Designing a nanobody against a YdeI/OmpD-like protein

The target was a bacteriocin resistance YdeI/OmpD-like protein from Pseudomonadota: MLPSGMREIEKAKQDGRWEAAYTSASNSVVPDDLLAALDANPKASAFFATLNGRNRYAILYRIQNAKKPATRVRKIEEFIDMLNRGETIHS

The starting binder was a 117-residue nanobody: QWQLVESGGGLVQAGGSLRLSCTASGFTFSNYHLGWYRQTAGNEREWVAFIRLSNKIDYADSVKGRFTISRDNAKNTVYLQMNSLKPEDTAVYYCAAVDLRYGKISWGQGTPVTVSS

Predicted complex (target, then binder):
């Protein structure tokens, strides 16, 4: 039923390897500019604190990979707005 | 190793008050943002109040003016004073210690609050 690649991912999740790898990625440090934006936005901060590692990483990854400063600023603002609405990137 | 223990929950009549406490063992609160959340059956946890390292305090709209969060770092304790309680405040209340920068969150076991009409 599942492709072999999907089977390996499911095995890794069951063996704790997925959790360890996911925890390592989800332990990415919030950069100072995002932290300042969170500090200025208490509702967003309170919601951000409860995100699972997948959704936390999704935000951090997209900010980390914004190459232009203007793009990075815009993404931070967009994520703060999303967090203020109680929304996540993944369901 | 590291634990948060909530206390102070119980049954109270509408309009009444309760004071929740949450005490840390195995770590100190002074380096964490602190929060209270609540959960009713079949729903996700809802943010109630948040106190940041800077001591800035914020409340959910549904509790503003009725609830007060405070911390006592010397006692490793965070409090939630709940006044003018309503039946819709009925929930299990959880405290949380949060490090936003590194993504660490510790939850308590929860203390049930029932507000009867």
């Amino acid at each position: 039923m599942l492709p072999s690649g999907m089977r390996e991912i499911e095995k890794a999740k069951q063996d704790g390897r997925w959790e360890a790898a996911y925890t390592s990625a989800s332990n990415s440090v919030v950069p100072d500019d995002l932290l300042a934006a969170l500090d200025a936005n208490p509702k967003a901060s309170a919601f951000f604190a409860t995100l699972n590692g997948r959704n936390r990483y999704a935000i951090l990854y997209r900010i980390q990979n914004a190459k232009k400063p203007a793009t990075r600023v815009r993404k931070i603002e967009e994520f703060i707005d999303m967090l203020n609405r109680g929304e996540t990137i993944h369901s | 190793q590291w634990q948060l223990v909530e206390s102070g929950g119980g049954l109270v009549q509408a309009g009444g008050s309760l004071r929740l406490s949450c005490t840390a063992s195995g770590f100190t609160f002074s380096n964490y943002h602190l929060g209270w959340y609540r959960q009713t059956a079949g729903n996700e946890r809802e943010w109630v109040a948040f106190i940041r390292l800077s001591n800035k305090i914020d409340y959910a709209d549904s509790v503003k003016g009725r609830f007060t969060i405070s911390r006592d770092n010397a006692k490793n304790t965070v409090y939630l004073q709940m006044n003018s309680l309503k039946p819709e405040d009925t929930a299990v209340y959880y405290c949380a210690a949060v490090d936003l920068r590194y993504g660490k969150i510790s939850w308590g076991q929860g203390t049930p609050v029932t507000v009867s009409s």

The starting site comprised the target's loop residues Val29 and Val30 and a helical surface between Asp32 and Arg56. The binder's CDR3 met the loop, Asp32, Ala49 and Arg56, while CDR2 and the framework covered the stretch from Asp39 to Thr50. Numbering is sequential along each chain and follows no antibody convention.

All structures and binding outcomes here were predicted by computer, and none was measured. Each step mutated the best design so far, called the parent sequence.

1. V98Y replaced a CDR3 valine that rested on the target's Ala49. With this mutation, the binder was predicted to grip the target worse. No reliable pose emerged, but a tyrosine ring may have been too large for the space beside Ala49.

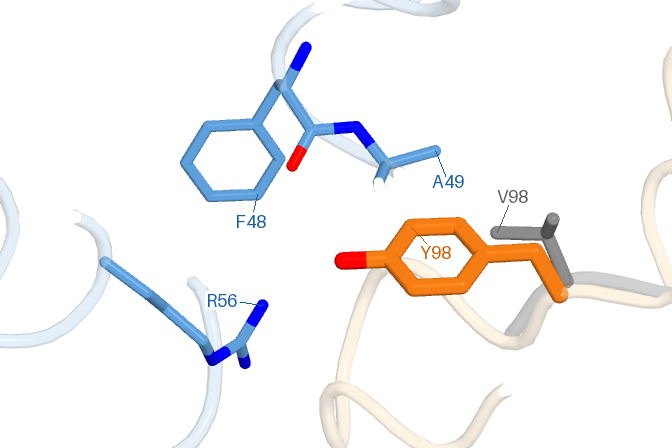
V98Y overlaid on the parent pose near Phe48, Ala49 and Arg56, with the old side chain gray, the new one orange and target residues blue. The close-ups each come from a single predicted structure, whose polar contacts are dashed; some don't hold up in repeat predictions, and the text doesn't count them.

2. R101W and G103L both altered CDR3. Arg101 had lain against the target's Val29, hydrogen-bonded to Val30 and Arg56, and formed a salt bridge with Asp32, while Gly103 only grazed Arg56. Per the model, the pair probably lowered affinity sharply. The binder could not be placed with confidence. Losing arginine's charge was a plausible cause, although this step did not separate the mutations.

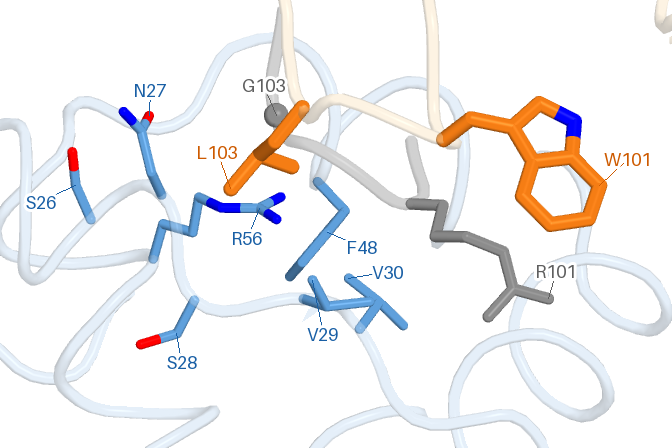
R101W and G103L overlaid on the parent pose near target Val29, Val30 and Arg56.

3. D58F changed a CDR2 aspartate lying against the target's Pro42, and I105V shortened a CDR3 residue that brushed Ala49. Predicted affinity showed no real departure from the parent sequence, which was kept. Phe58 still met Pro42, Val105 settled onto Ala49, and the binder's Arg52 gained hydrogen bonds to Ser45 and the Leu38 backbone. These extra contacts brought no evident benefit.

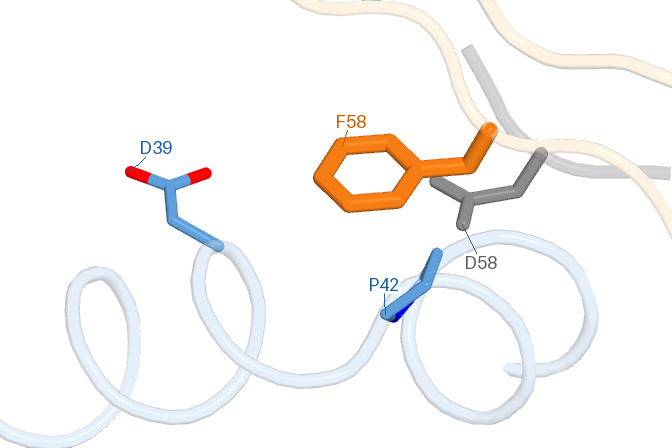
D58F beside target Asp39 and Pro42.

4. D58G removed the side chain touching the target's Pro42, and R101Y replaced the arginine paired with Asp32. With both, the binder was expected to hold the target far less well. Its pose was uncertain. Tyrosine cannot form arginine's salt bridge, and glycine may also have loosened CDR2.

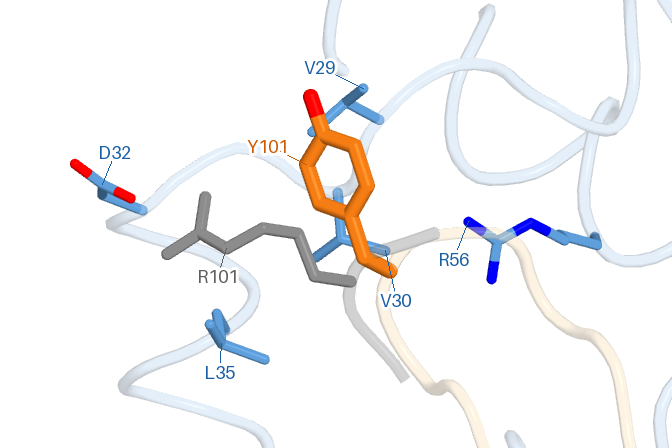
R101Y overlaid on the parent pose near target Val29, Val30 and Asp32.

5. F50I exchanged the CDR2 ring covering the target's Ser45 and Ala46 for a branched side chain. The model suggested that this reduced affinity. It gave no dependable new contacts, but a broad, flat ring probably covered these small helical residues better than isoleucine could.

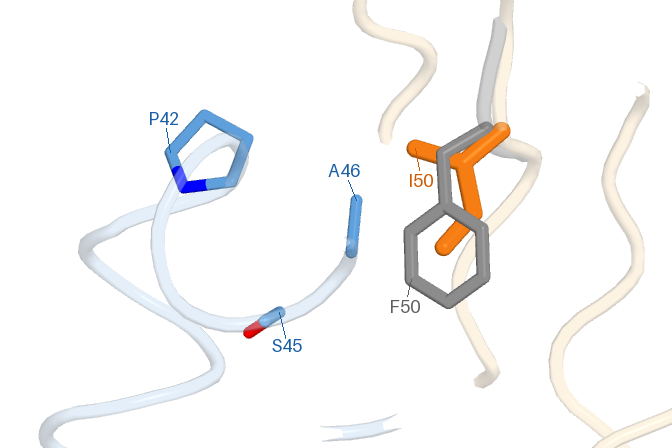
F50I overlaid on the parent pose near target Pro42, Ser45 and Ala46.

6. V98G and L100W changed two CDR3 residues seated on the target's Ala49; the Leu100 backbone also hydrogen-bonded to Arg56. Computed affinity declined from that of the parent sequence, and no clear pose remained. Glycine may have left a gap, or tryptophan may have crowded the helix.

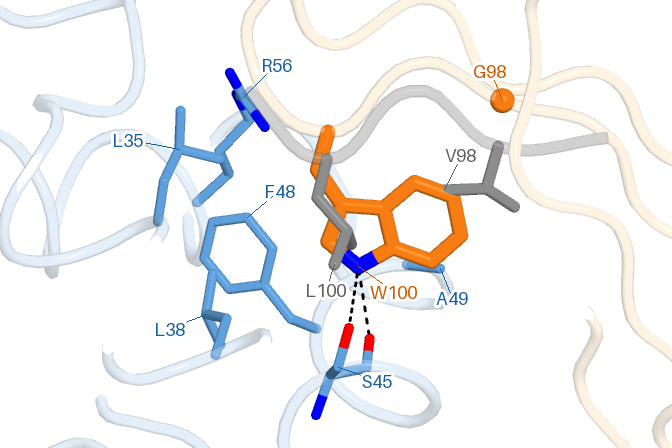
V98G and L100W near target Leu38, Ser45, Phe48 and Ala49.

7. Y102E put an acid in place of the CDR3 ring leaning on the target's Val29. With it, the modelled grip weakened. The new arrangement was unresolved, but charged glutamate was probably a poor partner for a nonpolar valine.

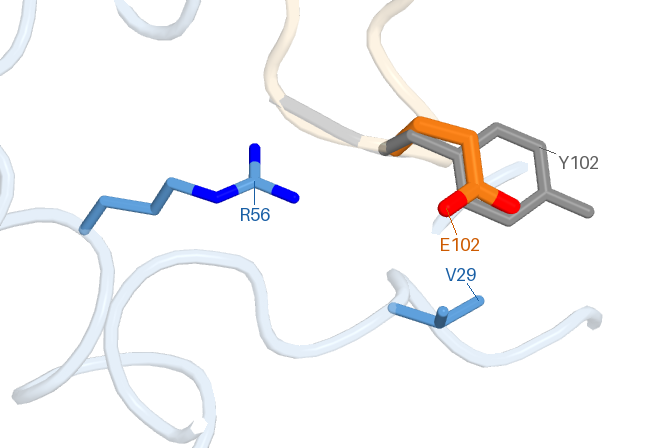
Y102E beside target Val29 and Arg56.

8. D58F, at the contact with the target's Pro42, was combined with G103D, at the glycine skimming Arg56. According to the model, affinity probably fell steeply, and no trustworthy pose was found. Because D58F had been tolerated alongside I105V, suspicion fell on Asp103, though it was not tested alone. The loop may have needed glycine's small size or flexibility.

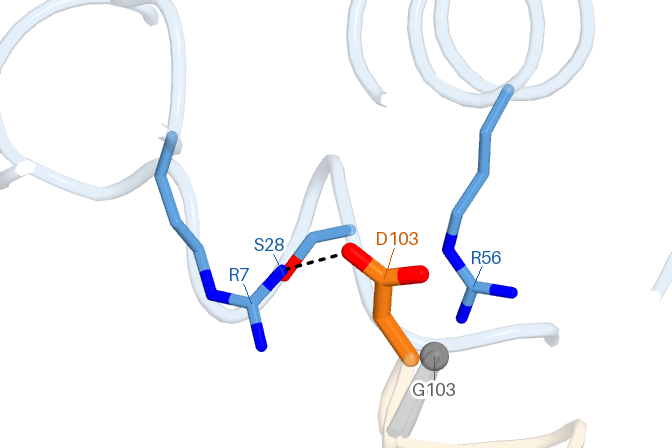
G103D near target Arg7, Ser28 and Arg56.

9. D58K reversed the charge next to the target's Pro42, and R101Q neutralized the partner of Asp32. The affinity prediction dropped far below that of the parent sequence, leaving the contacts undefined. Glutamine can donate hydrogen bonds but lacks arginine's charge and reach, which may have mattered, as may the new lysine.

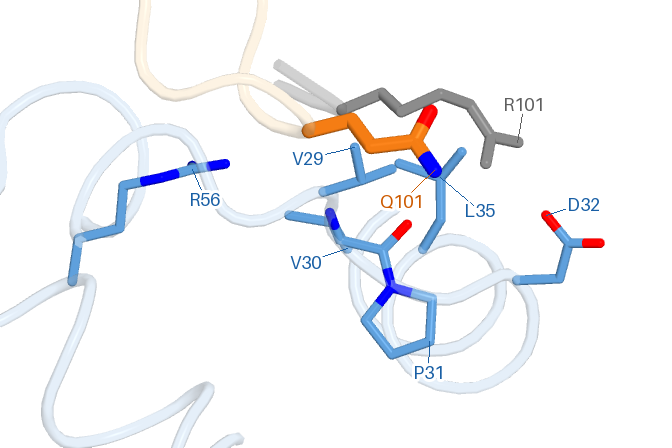
R101Q overlaid on the parent pose near target Val30, Asp32 and Arg56.

10. D58L replaced the aspartate against the target's Pro42 with a nonpolar residue of similar shape. This binder was predicted to grip less firmly and had no settled pose. Aspartate's polarity may have suited a spot near the target's Lys43, although the tolerance of phenylalanine in step 3 argued against a strict need for charge.

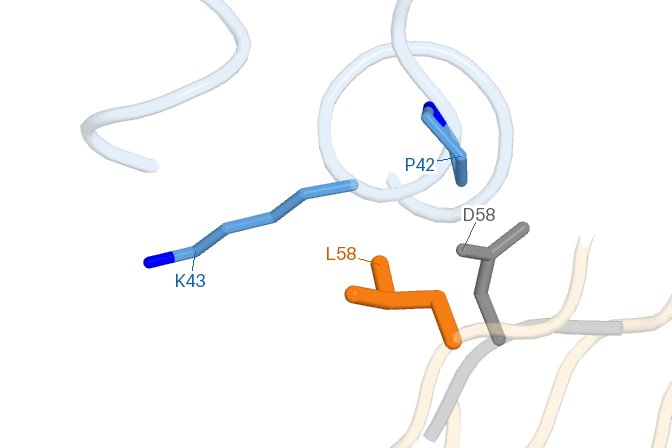
D58L beside target Pro42 and Lys43.

11. R52Y replaced a CDR2 arginine hydrogen-bonded to the backbone of the target's Asp39, while R101H replaced the one engaging Val30 and Asp32. Per the model, the two probably cost a great deal of affinity. No convincing complex resulted. Either ring could have failed to reproduce the polar contacts of a long, flexible arginine.

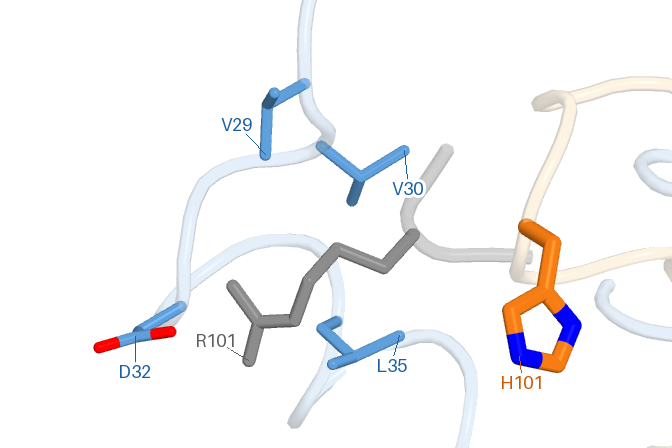
R101H overlaid on the parent pose near target Val29, Val30 and Asp32.

12. R52Y, again at the contact with the target's Asp39, came with L100E, at the leucine covering Ala49. Expected affinity showed a large decline from the parent sequence, and the placement was unreliable. Burying glutamate against a nonpolar patch was probably costly, though Tyr52 may have contributed.

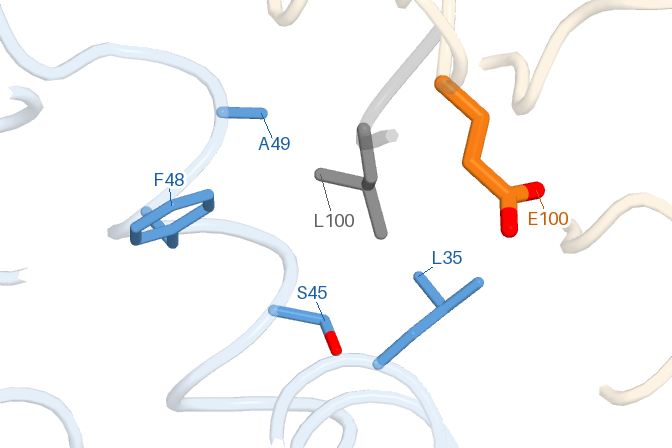
L100E overlaid on the parent pose near target Leu35, Phe48 and Ala49.

13. R101H and Y102S changed both binder residues resting on the target's Val29, including the partner of Asp32. With these mutations, the predicted grip was much poorer. The model offered no firm pose, but the shorter side chains plausibly sacrificed both loop packing and the salt bridge.

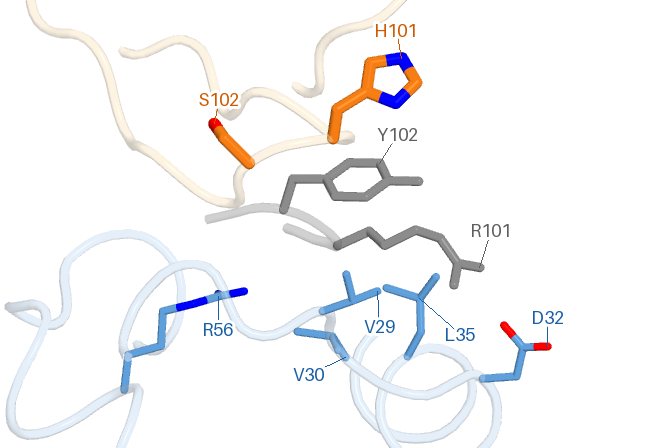
R101H and Y102S overlaid on the parent pose near target Val29, Val30 and Asp32.

14. D58E lengthened the acid touching the target's Pro42 by one methylene group. The model indicated a probable loss of affinity, with no reliable contacts to explain it. Keeping the charge was evidently not enough, and neither charge nor size alone accounted for the results at position 58.

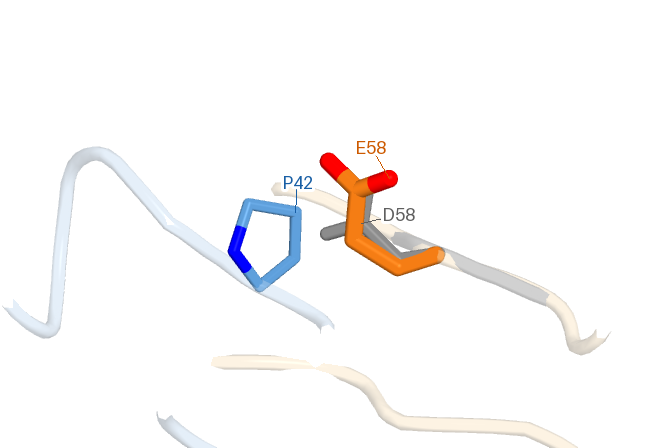
D58E overlaid on the parent pose beside target Pro42.

15. R101W by itself replaced the arginine contacting the target's Val29, Val30, Asp32 and Arg56. Modelled affinity fell far short of the parent sequence, and the pose was indeterminate. This mutation was therefore sufficient for a large loss without G103L, suggesting that aromatic bulk could not replace arginine's charge and hydrogen bonds.

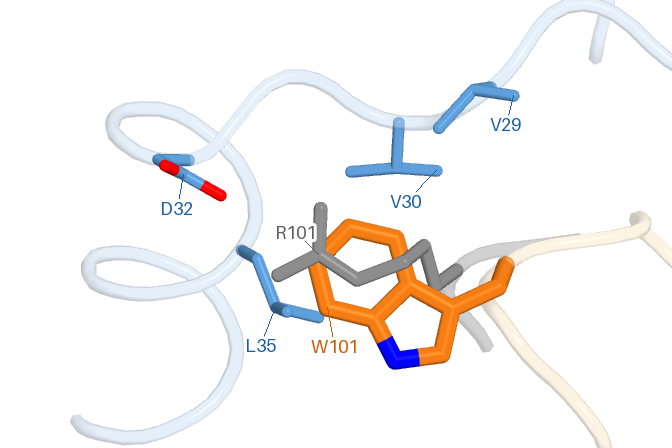
R101W overlaid on the parent pose near target Val30, Asp32 and Leu35.

16. K104L replaced a CDR3 lysine that had no lasting contact with the target. With it, the binder was predicted to grip far better, and this variant became the parent sequence. The pose shifted, and Leu104 packed against the target's helical Ile9. Exchanging a charged side chain for a nonpolar one probably let CDR3 use an additional hydrophobic surface.

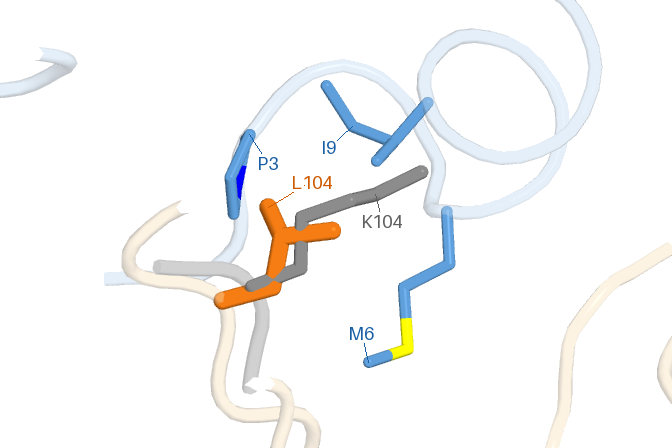
K104L near target Pro3, Met6 and Ile9, with the earlier binder overlaid on the new pose.

17. V98K, made with Leu104 in place, changed the valine on the target's Ala49. Per the model, it probably lowered affinity greatly, and it was not kept. No pose was well defined, but a long, charged side chain presumably fitted this nonpolar contact badly. Together with steps 1 and 6, this pointed to a compact hydrophobic residue here.

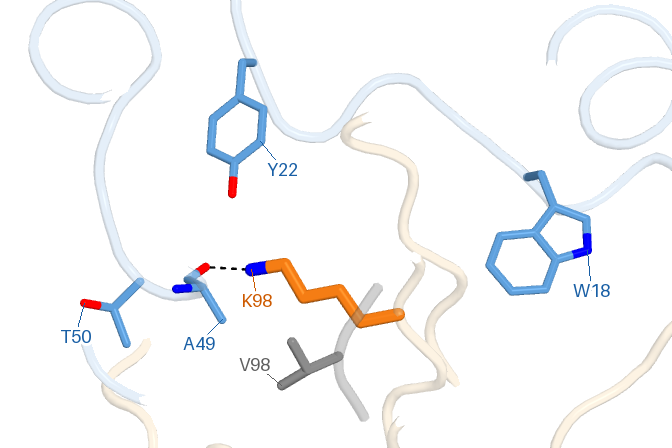
V98K near target Trp18, Tyr22, Ala49 and Thr50.

18. F29I changed a CDR1 residue with no persistent target contact. R52T shortened an arginine that by now packed against the target's Asp39, hydrogen-bonded to its backbone and formed a salt bridge with it. Predicted affinity improved greatly over the parent sequence, and both mutations were carried forward. Thr52 hydrogen-bonded to the backbone and side chain of Asp39 and packed against it and Pro42. The binder's His33 and Leu53 backbone also reached Asp39, while its Phe50 gained a Pro42 contact and its Trp47 lost one. The smaller threonine may have let CDR2 sit closer, outweighing the lost salt bridge, but a contribution from Ile29 could not be excluded.

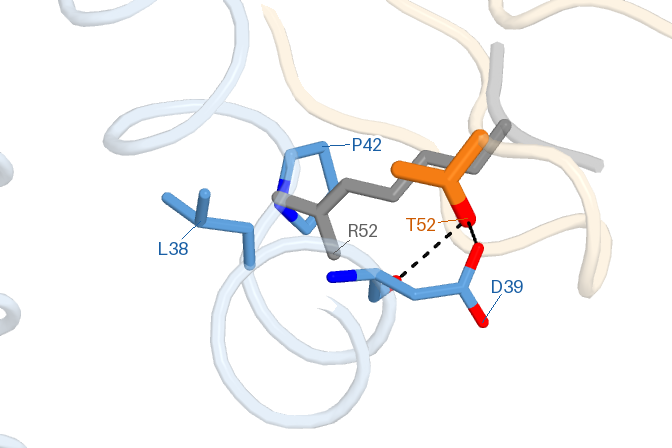
R52T near target Leu38, Asp39 and Pro42, with the earlier binder overlaid on the new pose.

19. F27Y added a hydroxyl to a CDR1 ring that made no consistent target contact. With it, the computed grip stayed about the same, so the parent sequence was retained. The pose shifted, but Tyr27 found no stable partner either, which probably explained the lack of effect.

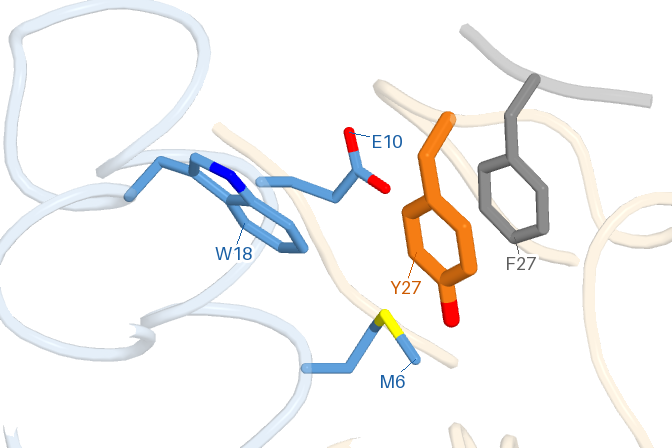
F27Y with target Met6, Glu10 and Trp18.

The best design came from step 18 and carried F29I, R52T and K104L. It had a confidently modelled interface and was predicted to bind far better than the starting nanobody.

Its sequence was: QWQLVESGGGLVQAGGSLRLSCTASGFTISNYHLGWYRQTAGNEREWVAFITLSNKIDYADSVKGRFTISRDNAKNTVYLQMNSLKPEDTAVYYCAAVDLRYGLISWGQGTPVTVSS

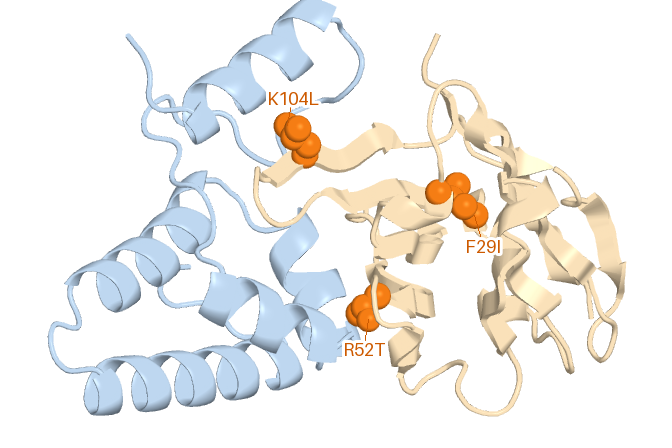
The final complex, with the target pale blue, the binder pale orange and the side chains changed by F29I, R52T and K104L as orange spheres.

Overall, the predictions favored a binder with polar contacts to two target aspartates and closely fitted nonpolar packing nearby. At the target's Asp32 they favored the binder's Arg101, which supplied a salt bridge and backbone hydrogen bonds to Val30 and Arg56; every variant lacking it fared far worse. At Asp39 they favored short hydrogen-bonding side chains in CDR2, with Thr52, introduced alongside Ile29, supported by Ser54 and the loop backbone.

For packing, the preferred binder had compact Val98 and aliphatic Leu100 on the target's Ala49, aromatic Phe50 over Pro42, Ser45 and Ala46, and aromatic Tyr102 on Val29 and Ile9. A hydrophobic residue suited position 104, where leucine first met the target's Ile9 but lay against Trp18 in the final complex. The framework rings Tyr37, Trp47 and Trp107 also lined the interface but were never varied.

The predictions argued against replacing the binder's Arg101, putting charge at positions 98, 100 or 102, enlarging Val98, or removing the ring at position 50. They also favored keeping Asp58, where no replacement helped, and Gly103, although the evidence at positions 100 and 103 came only from paired mutations.